# Designing a minibinder against a DUF3237 protein

The target is a DUF3237 domain-containing protein from Myxococcia, and the sequence here may be just one domain of it.

Target sequence: MAAGRVGVASLRDSGREEETMEPLELVPLCKAFIQVDQTIALERTPTGSLLIGELVDSVWEGERFSLRQRGRAAGDWLDVAPDGTARVDVRLTLESDEGALVFVQYTGRTNLETGAAYTCPQFRTGASGLEWLNRVQAVAKGHFDAETMTVTYPEIFEMR

Starting minibinder sequence: GRRAARLYFEEFWANYASMTREERRILLDYFIELNSSGSSRAEFNGNGVRFVILRNDDGEIVFYNEDDEEITFEELLELIREFLEKRARR

Here is the predicted structure of the unmutated complex.
């Protein structure tokens, strides 16, 4: 497990550190594994292709929570522009062993040639003990494997 | 391929509630390794416990113990639990 820092601002050494925002830090949040069942394709729309993936299960595991997808109201709306630019829009709901519910929404960009995905998950929950998730902005790099129809996130990072 | 990999993930999904968080996390690491570009084999070796998870030529996910004998998902879980028990005694 590694915590990442995005550069150290030169102003950090100026003696005005209390007036200067700390550099961005990427802190491990969780791993995720998402199963897609099928993809519905709407081709030749005015903006390109729209691919809709049905997400049938997922697990999001971290030091501070262990969550599994609740229900089937989950999808990935992949918008592929005529020039090949691909944008994801994902929504799903997670549940803990104790019944806590967390809604997840993320957008991002995917490289259709490699399967790489670059995303920014956000969380919404009223669950006691998980309220801090409402204030997290996350970022991640994932991989879509077309043979298994799965998306893996080896690590999702919390921005600090 | 897809049919065989789905059976492997079905065992994980079916057994999710019976696994501890640590067991789930260990298995997720192997899902990630096997689903990474170019990987067909993942090996675990720690505290005297060894197993292999492999995607074979037919696309099937199979498990092997330290004696290269094919084992079930349940037997794989027992090996993971053995590793965790041995680690906890340290």
């Amino acid at each position: 497990m590694a915590a990442g820092r995005v550069g150290v601002a030169s102003l950090r050494d100026s003696g005005r550190e209390e007036e200067t925002m700390e550099p961005l830090e990427l802190v491990p949040l969780c791993k995720a594994f998402i199963q897609v069942d099928q993809t519905i394709a709407l081709e030749r729309t005015p903006t390109g292709s729209l691919l809709i993936g049905e997400l049938v299960d997922s697990v999001w595991e971290g030091e501070r929570f262990s969550l599994r997808q609740r229900g089937r109201a989950a999808g990935d709306w992949l918008d592929v522009a005529p020039d090949g630019t691909a944008r994801v829009d994902v929504r799903l709901t997670l549940e803990s062993d104790e019944g806590a519910l967390v809604f997840v929404q993320y957008t991002g960009r995917t490289n259709l040639e490699t399967g790489a995905a670059y995303t920014c998950p956000q969380f919404r929950t009223g669950a006691s003990g998980l309220e801090w998730l409402n204030r997290v902005q996350a970022v991640a790099k994932g991989h879509f494997d077309a043979e298994t129809m799965t998306v893996t996130y080896p690590e999702i990072f919390e921005m600090r | 391929g897809r049919r065989a990999a789905r059976l492997y993930f079905e065992e994980f999904w079916a057994n999710y509630a019976s696994m501890t968080r640590e067991e789930r996390r260990i298995l997720l690491d192997y899902f990630i390794e096997l689903n990474s570009s170019g990987s067909s084999r993942a090996e675990f070796n720690g505290n005297g416990v060894r197993f292999v998870i492999l995607r074979n030529d037919d696309g099937e996910i199979v498990f092997y113990n330290e004696d290269d004998e094919e084992i079930t998902f349940e037997e794989l879980l027992e090996l993971i639990r053995e590793f965790l028990e041995k680690r906890a005694r340290r």

All structures and binding effects below are predictions drawn from modelled interfaces, and none is a measurement.

## 1. S36E

Consider S36E. Relative to the parent, meaning the best design so far, the predicted affinity is lowered.

Binder S36 lies in a loop and makes no consistent contact with the target. The longer glutamate reaches target P154, while binder Y16 loses its hydrogen bond to target S66. A new contact is thus no guarantee of a gain, though these small shifts do not clearly explain the drop. The starting design remains the parent.

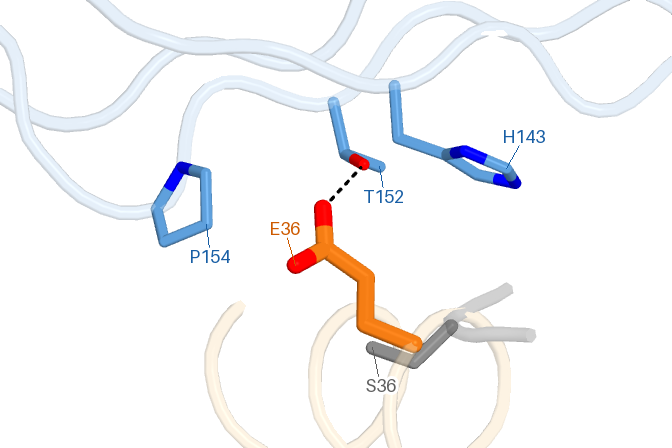
Binder mutation S36E near target H143, T152 and P154, with the old side chain in gray, the new one in orange and target residues in blue. The close-ups each come from a single predicted structure, whose polar contacts are dashed; the text follows the consensus of the predictions, so the two can differ.

## 2. F9I + W13N + R21H

With F9I + W13N + R21H in place, predicted binding is weaker than for the parent.

In helix 1, binder F9 rests against target F33 and T150, and isoleucine keeps only F33. Binder W13 covers target F33, D57, S58, V59 and R68, whereas asparagine offers just a hydrogen bond to D57. In helix 2, binder R21 hydrogen-bonds to the backbone of target G62 and E63; histidine keeps the G62 bond and adds one to E61. Lost aromatic surface is a plausible cause, but the three effects cannot be separated. The variant is dropped.

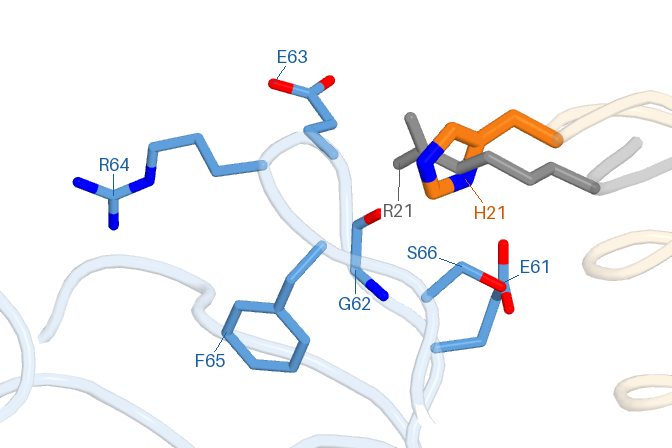
R21H beside target E61, G62, E63, F65 and S66.

## 3. L28N + N35K

What L28N + N35K does to predicted binding is weaken it sharply.

Both positions are in helix 2. In the parent, binder L28 nestles against target F33, V59 and E61, and binder N35 hydrogen-bonds to target H143 and T150. The variant has no reliable placement on the target, so its contacts cannot be read. A polar amide may suit the largely hydrophobic site at 28 poorly, and lysine may be awkward at 35. The parent stays.

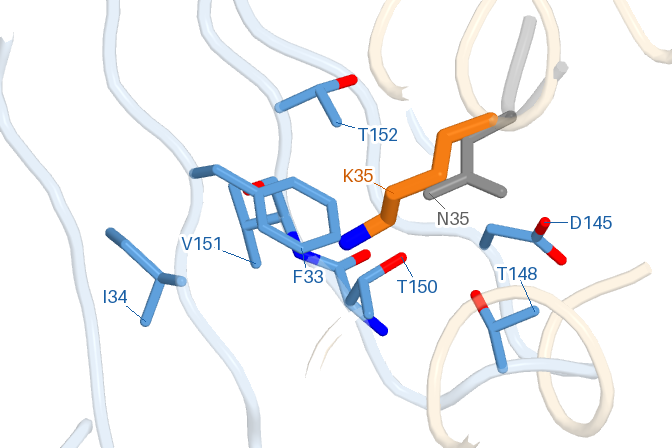
N35K overlaid on the parent's pose, near target F33, D145, T150 and T152.

## 4. F9Y + L28E

The verdict on F9Y + L28E is reduced binding in the model.

Tyrosine at binder position 9 preserves the packing with target F33 and T150 and adds T148. Glutamate at 28 loses target F33 and brings a negative charge close to target E61. Binder Y16 also loses its bond to target S66. Charge repulsion and poorer hydrophobic packing make L28E the likelier cause, although it is not tested alone. Neither mutation is kept.

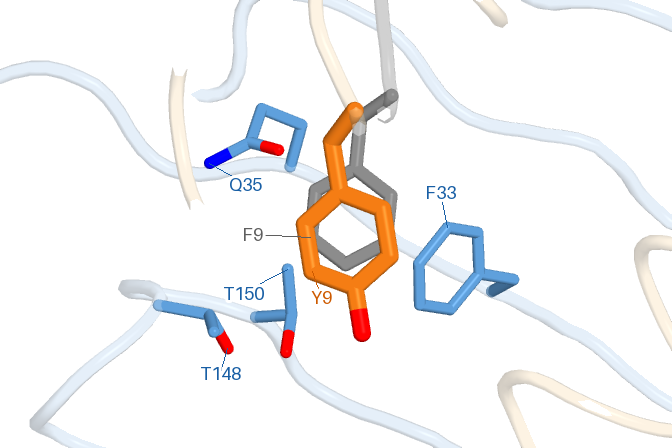
F9Y with target F33, Q35, T148 and T150.

## 5. R24E

Taken on its own, R24E appears to disfavor binding strongly in the prediction.

Binder R24, in helix 2, forms a hydrogen bond with target S66 and a salt bridge with target D97. With glutamate, no dependable binding arrangement emerges. Reversing the charge removes the partner of D97 and could also repel it, and this variant cannot tell us which matters more. The parent keeps its arginine.

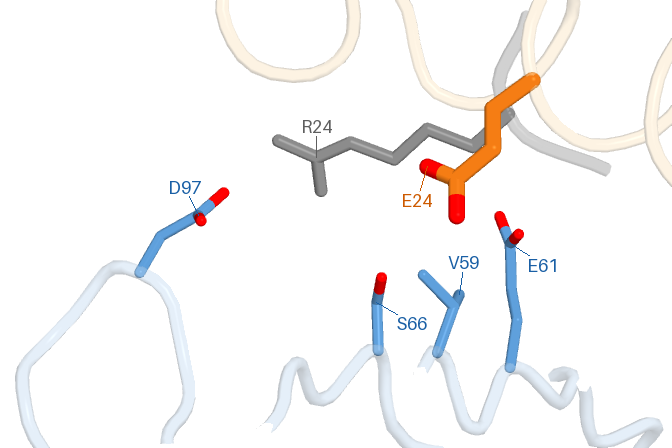
R24E among target V59, E61, S66 and D97.

## 6. R24A

In the event of R24A, predicted affinity for the target falls steeply.

Alanine removes the groups that bond to target S66 and D97 without adding a negative charge, and the binder's placement again becomes uncertain. Repulsion is therefore not needed to explain the previous result. We infer that the arginine itself, long and positively charged, anchors the binder. R24 stays.

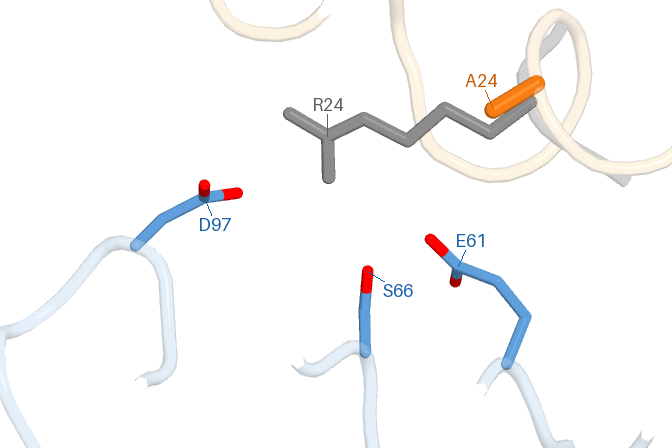
R24A overlaid on the parent's pose, with target E61, S66 and D97.

## 7. A14Q + Y16W + S36E

Consider A14Q + Y16W + S36E. Relative to the parent, the computed affinity is raised.

Binder position 14, in helix 1, stays clear of the target as either residue. Tryptophan at 16 gives up the tyrosine's hydrogen bonds to target E61 and S66 but still lies against target V59 and R68. Binder E36 again reaches target P154. Elsewhere, binder F12 gains packing with target F33, and binder N35 with target T152.

Since S36E alone was unfavorable, the larger ring at 16 is a tempting explanation, but nothing isolates it. Notice that the bond from position 16 to target S66 proves dispensable here. All three mutations enter the new parent.

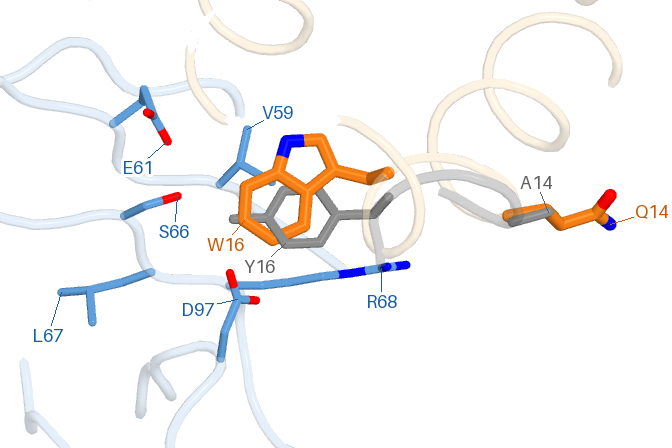
Y16W and A14Q, with target V59, E61, S66, R68 and D97.

## 8. R25E

With R25E in place, modelled binding is weaker than for the parent.

From helix 2, binder R25 forms salt bridges with target E61 and E63 and a hydrogen bond to the backbone of G62. Glutamate abandons these and pairs with target K31. Contacts along helix 1 also shuffle, with binder F12 losing target F33 and binder R6 gaining a salt bridge to target D57. The new pairings apparently do not make up for removing a positive charge beside an acidic patch. R25 is retained.

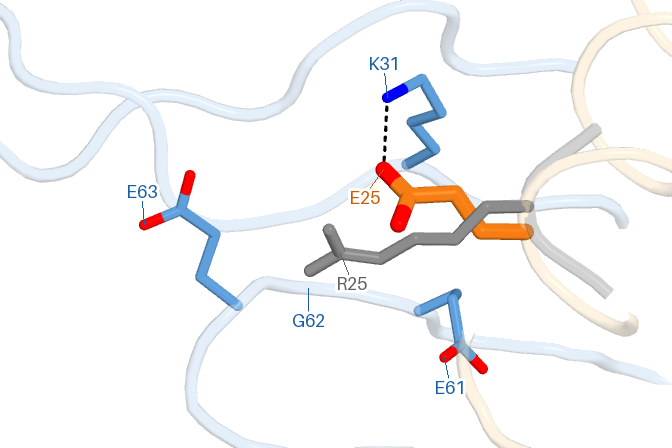
R25E near target K31, E61, G62 and E63.

## 9. R21F + R24N

What R21F + R24N does to computed binding is weaken it greatly.

In the parent, binder R21 pairs with target E61 and bonds to the backbone of G62, while binder R24 holds target S66 and D97. Neither replacement can form a salt bridge, and the variant finds no convincing position on the target. Losing R24 was enough for a large drop earlier, so we learn little about phenylalanine at 21. The variant is discarded.

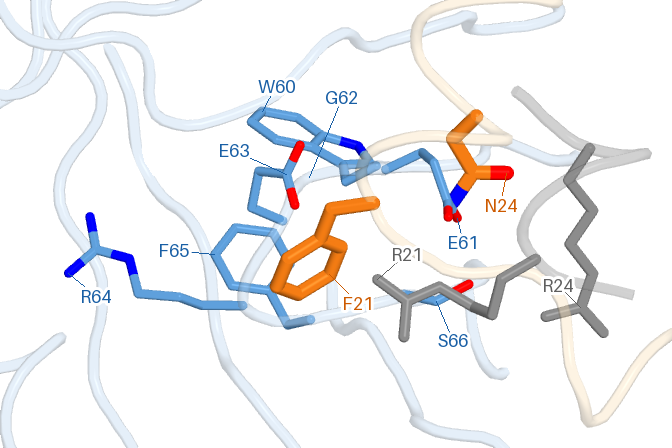
R21F and R24N overlaid on the parent's pose, near target E61, G62, E63 and S66.

## 10. W13K

The verdict on W13K is greatly reduced binding, as predicted.

Binder W13 spreads across target F33, Q35, D57, S58 and V59. Lysine forms a salt bridge with D57, lies against target R68 and keeps the backbone hydrogen bond to it, but loses the broad packing. Binder F9 and F12 lose contacts too. A flexible, charged chain seems a poor substitute for a flat ring, even with a salt bridge gained. The parent is unchanged.

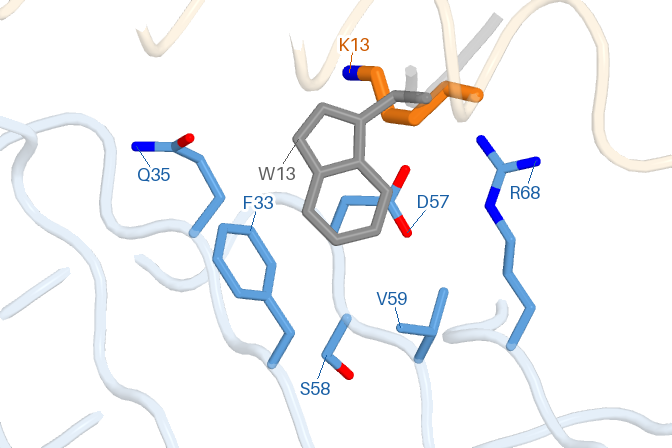
W13K with target F33, Q35, D57, S58, V59 and R68.

## 11. A5I + F12M + L28V

Taken together, A5I + F12M + L28V appear to disfavor predicted binding heavily.

In the parent, binder A5 in helix 1 only grazes target T148. Binder F12 contacts target F33 and V59, and binder L28 contacts target F33 and E61. The variant's placement is too uncertain to interpret. Every replacement is hydrophobic, which suggests that shape and reach matter as well, though we cannot say at which position. None is carried forward.

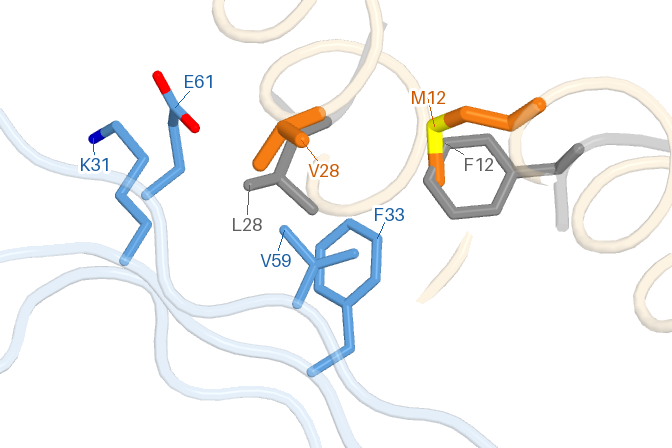
L28V and F12M beside target K31, F33, V59 and E61.

## 12. N35V

In the event of N35V, affinity for the target is expected to increase.

Binder N35 hydrogen-bonds to target T150 and T152. Valine gives up those bonds and packs against target D145 and T152. Binder E36 gains packing and a hydrogen bond with target T152, and binder Y8 meets target E147. Hydrogen bonds at an interface must repay the cost of shedding water, so a compact nonpolar group may be the better bargain here. This variant becomes the parent.

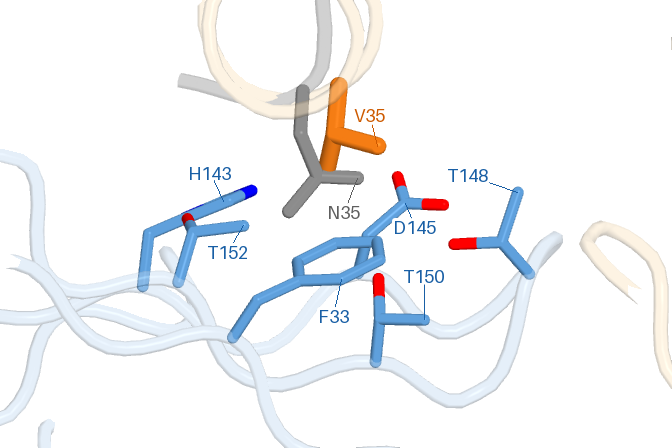
N35V among target F33, H143, D145, T150 and T152.

## 13. W13I

Consider W13I. Against the parent, the modelled affinity is lowered.

Isoleucine touches only target D57 and R68, losing the tryptophan's packing with target F33, Q35, S58 and V59 and its hydrogen bond to Q35. Binder R2 and A5 gain contacts around target T148, while binder Y8 and F9 lose theirs. Asparagine, lysine and isoleucine all cover less of this site, which suggests that the breadth of the ring matters. W13 stays.

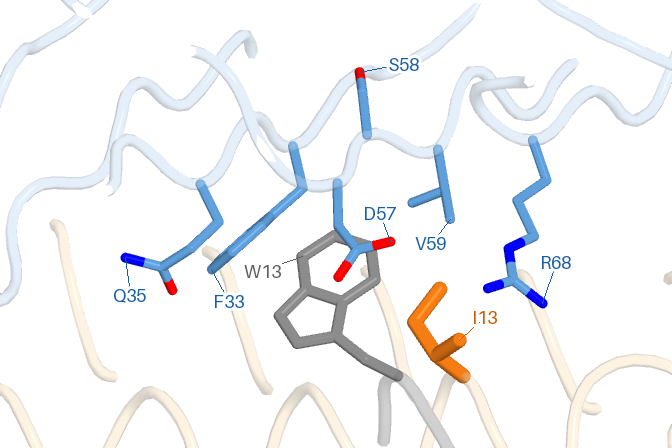
W13I with target F33, Q35, D57, S58, V59 and R68.

## 14. A5S + L28H + R55Y

With A5S + L28H + R55Y in place, predicted binding is far weaker than for the parent.

In the parent, binder A5 just brushes target D37, and binder L28 sits against target F33, V59 and E61. Binder R55, on strand 2, forms salt bridges with target D145 and E147. The model cannot place the variant with confidence. A more polar residue at 28 and the lost charge at 55 are both plausible causes. The variant is set aside.

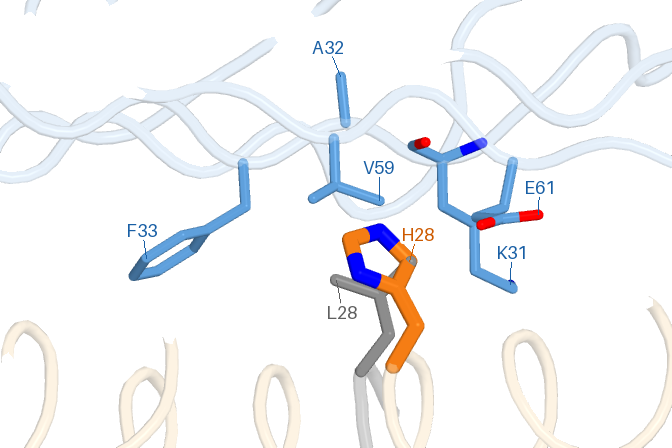
L28H near target K31, F33, V59 and E61.

## 15. F9H + R21Q + I32T

What F9H + R21Q + I32T does to expected binding is weaken it severely.

Binder F9 normally lies against target F33, T148 and T150, and binder R21 engages target E61, G62 and E63. Binder I32, in helix 2, contacts target K31, T152 and P154. The variant makes two hydrophobic positions more polar and removes a charge, and no trustworthy complex results. The loss cannot be assigned to one mutation, and the parent stands.

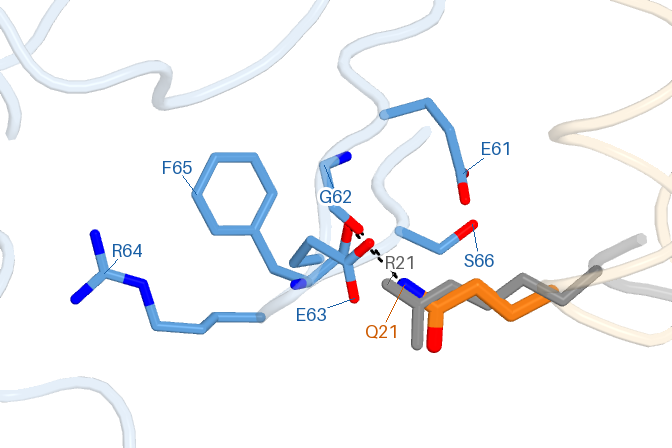
R21Q beside target E61, G62, E63 and S66.

## 16. E10Q

The verdict on E10Q is essentially unchanged binding in the prediction.

Binder position 10 is in helix 1, but neither glutamate nor glutamine makes lasting contact with the target. A hydrogen bond appears between binder Y8 and target E147 without a clear benefit. The charge at 10 seems to matter little, and the parent keeps E10.

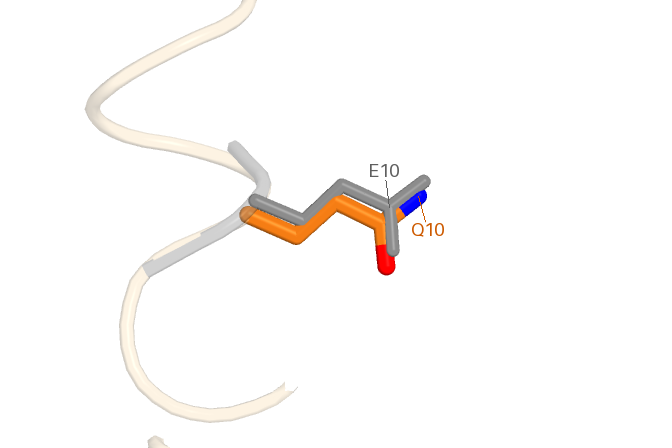
E10Q, with no target residue close enough to be drawn.

## 17. F31M + G59H

Taken as a pair, F31M + G59H appear to favor binding in the model.

At binder position 31, in helix 2, methionine touches target F33 just as phenylalanine did. Binder G59, on strand 3, is only marginally in touch with target E147, and histidine has no persistent contact. Binder R6 gains target Q35, binder Y8 hydrogen-bonds to target E147, and binder L28 loses target V59. Flexible methionine may fit more easily, but the contacts do not explain the gain. Both mutations pass into the new parent.

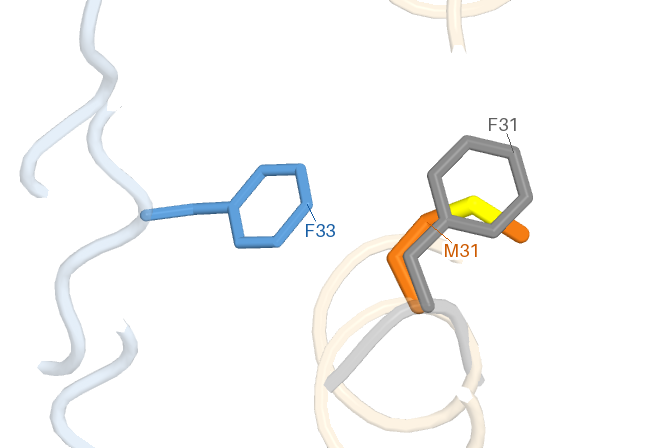
F31M next to target F33.

## 18. Y8S + F12V + W16L

In the event of Y8S + F12V + W16L, computed affinity drops sharply.

These three aromatic residues line helix 1 of the binder. Y8 contacts target E147 and T148, F12 contacts target F33 and V59, and W16 contacts target V59, E61 and R68. With all three made smaller, the binder has no well-defined position on the target. Lost packing surface is the likely reason, though each ring's share is unknown. The parent is kept.

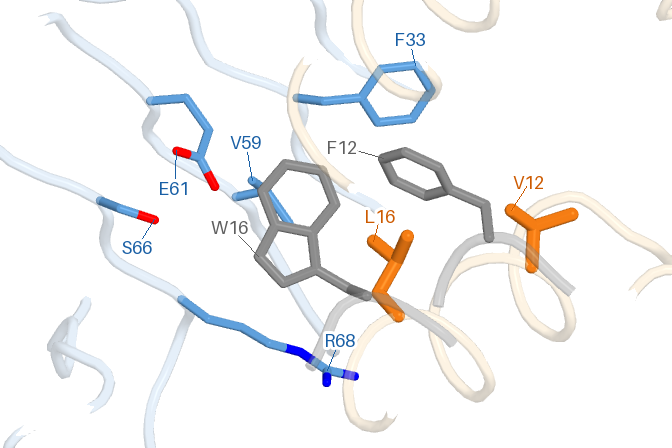
W16L and F12V with target F33, V59, E61, S66 and R68.

## The resulting design and what the target wants

The best design is variant 17, which carries A14Q + Y16W + F31M + N35V + S36E + G59H. Its interface is modelled with confidence, and it is predicted to bind far better than the starting design.

Final sequence: GRRAARLYFEEFWQNWASMTREERRILLDYMIELVESGSSRAEFNGNGVRFVILRNDDHEIVFYNEDDEEITFEELLELIREFLEKRARR

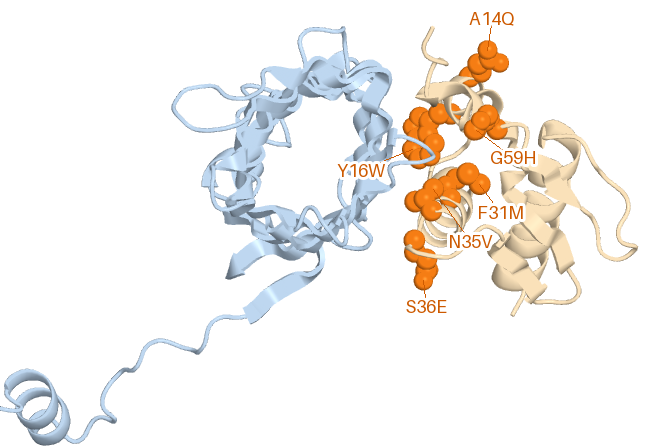
The whole final complex, with the target in pale blue, the binder in pale orange and side chains that differ from the start as orange spheres.

The predictions favor broad nonpolar coverage of the target's strands around F33 and V59. Binder helix 1 supplies aromatic rings at 9, 12, 13 and 16, with Y8 reaching target E147 and T148. Helix 2 adds L28, M31, I32 and V35. Single mutations directly support tryptophan at 13 and valine over asparagine at 35, while evidence for the others comes from combinations.

Around this patch, the predictions favor positive charge facing the target's acidic residues. Binder R24, paired with target D97 and S66, is the clearest case, followed by binder R25 beside target E61. Binder R21 near target E61 and binder R55 near target D145 and E147 fit the pattern, though neither is tested alone.

The changes to avoid, by these predictions, are removing R24, putting an acidic residue at 25 and shrinking the rings of helix 1, especially W13. Replacing L28 also looks risky, since every variant that does so fares worse, albeit always alongside other mutations. Here, an extra salt bridge or hydrogen bond does not appear to repay the loss of broad packing.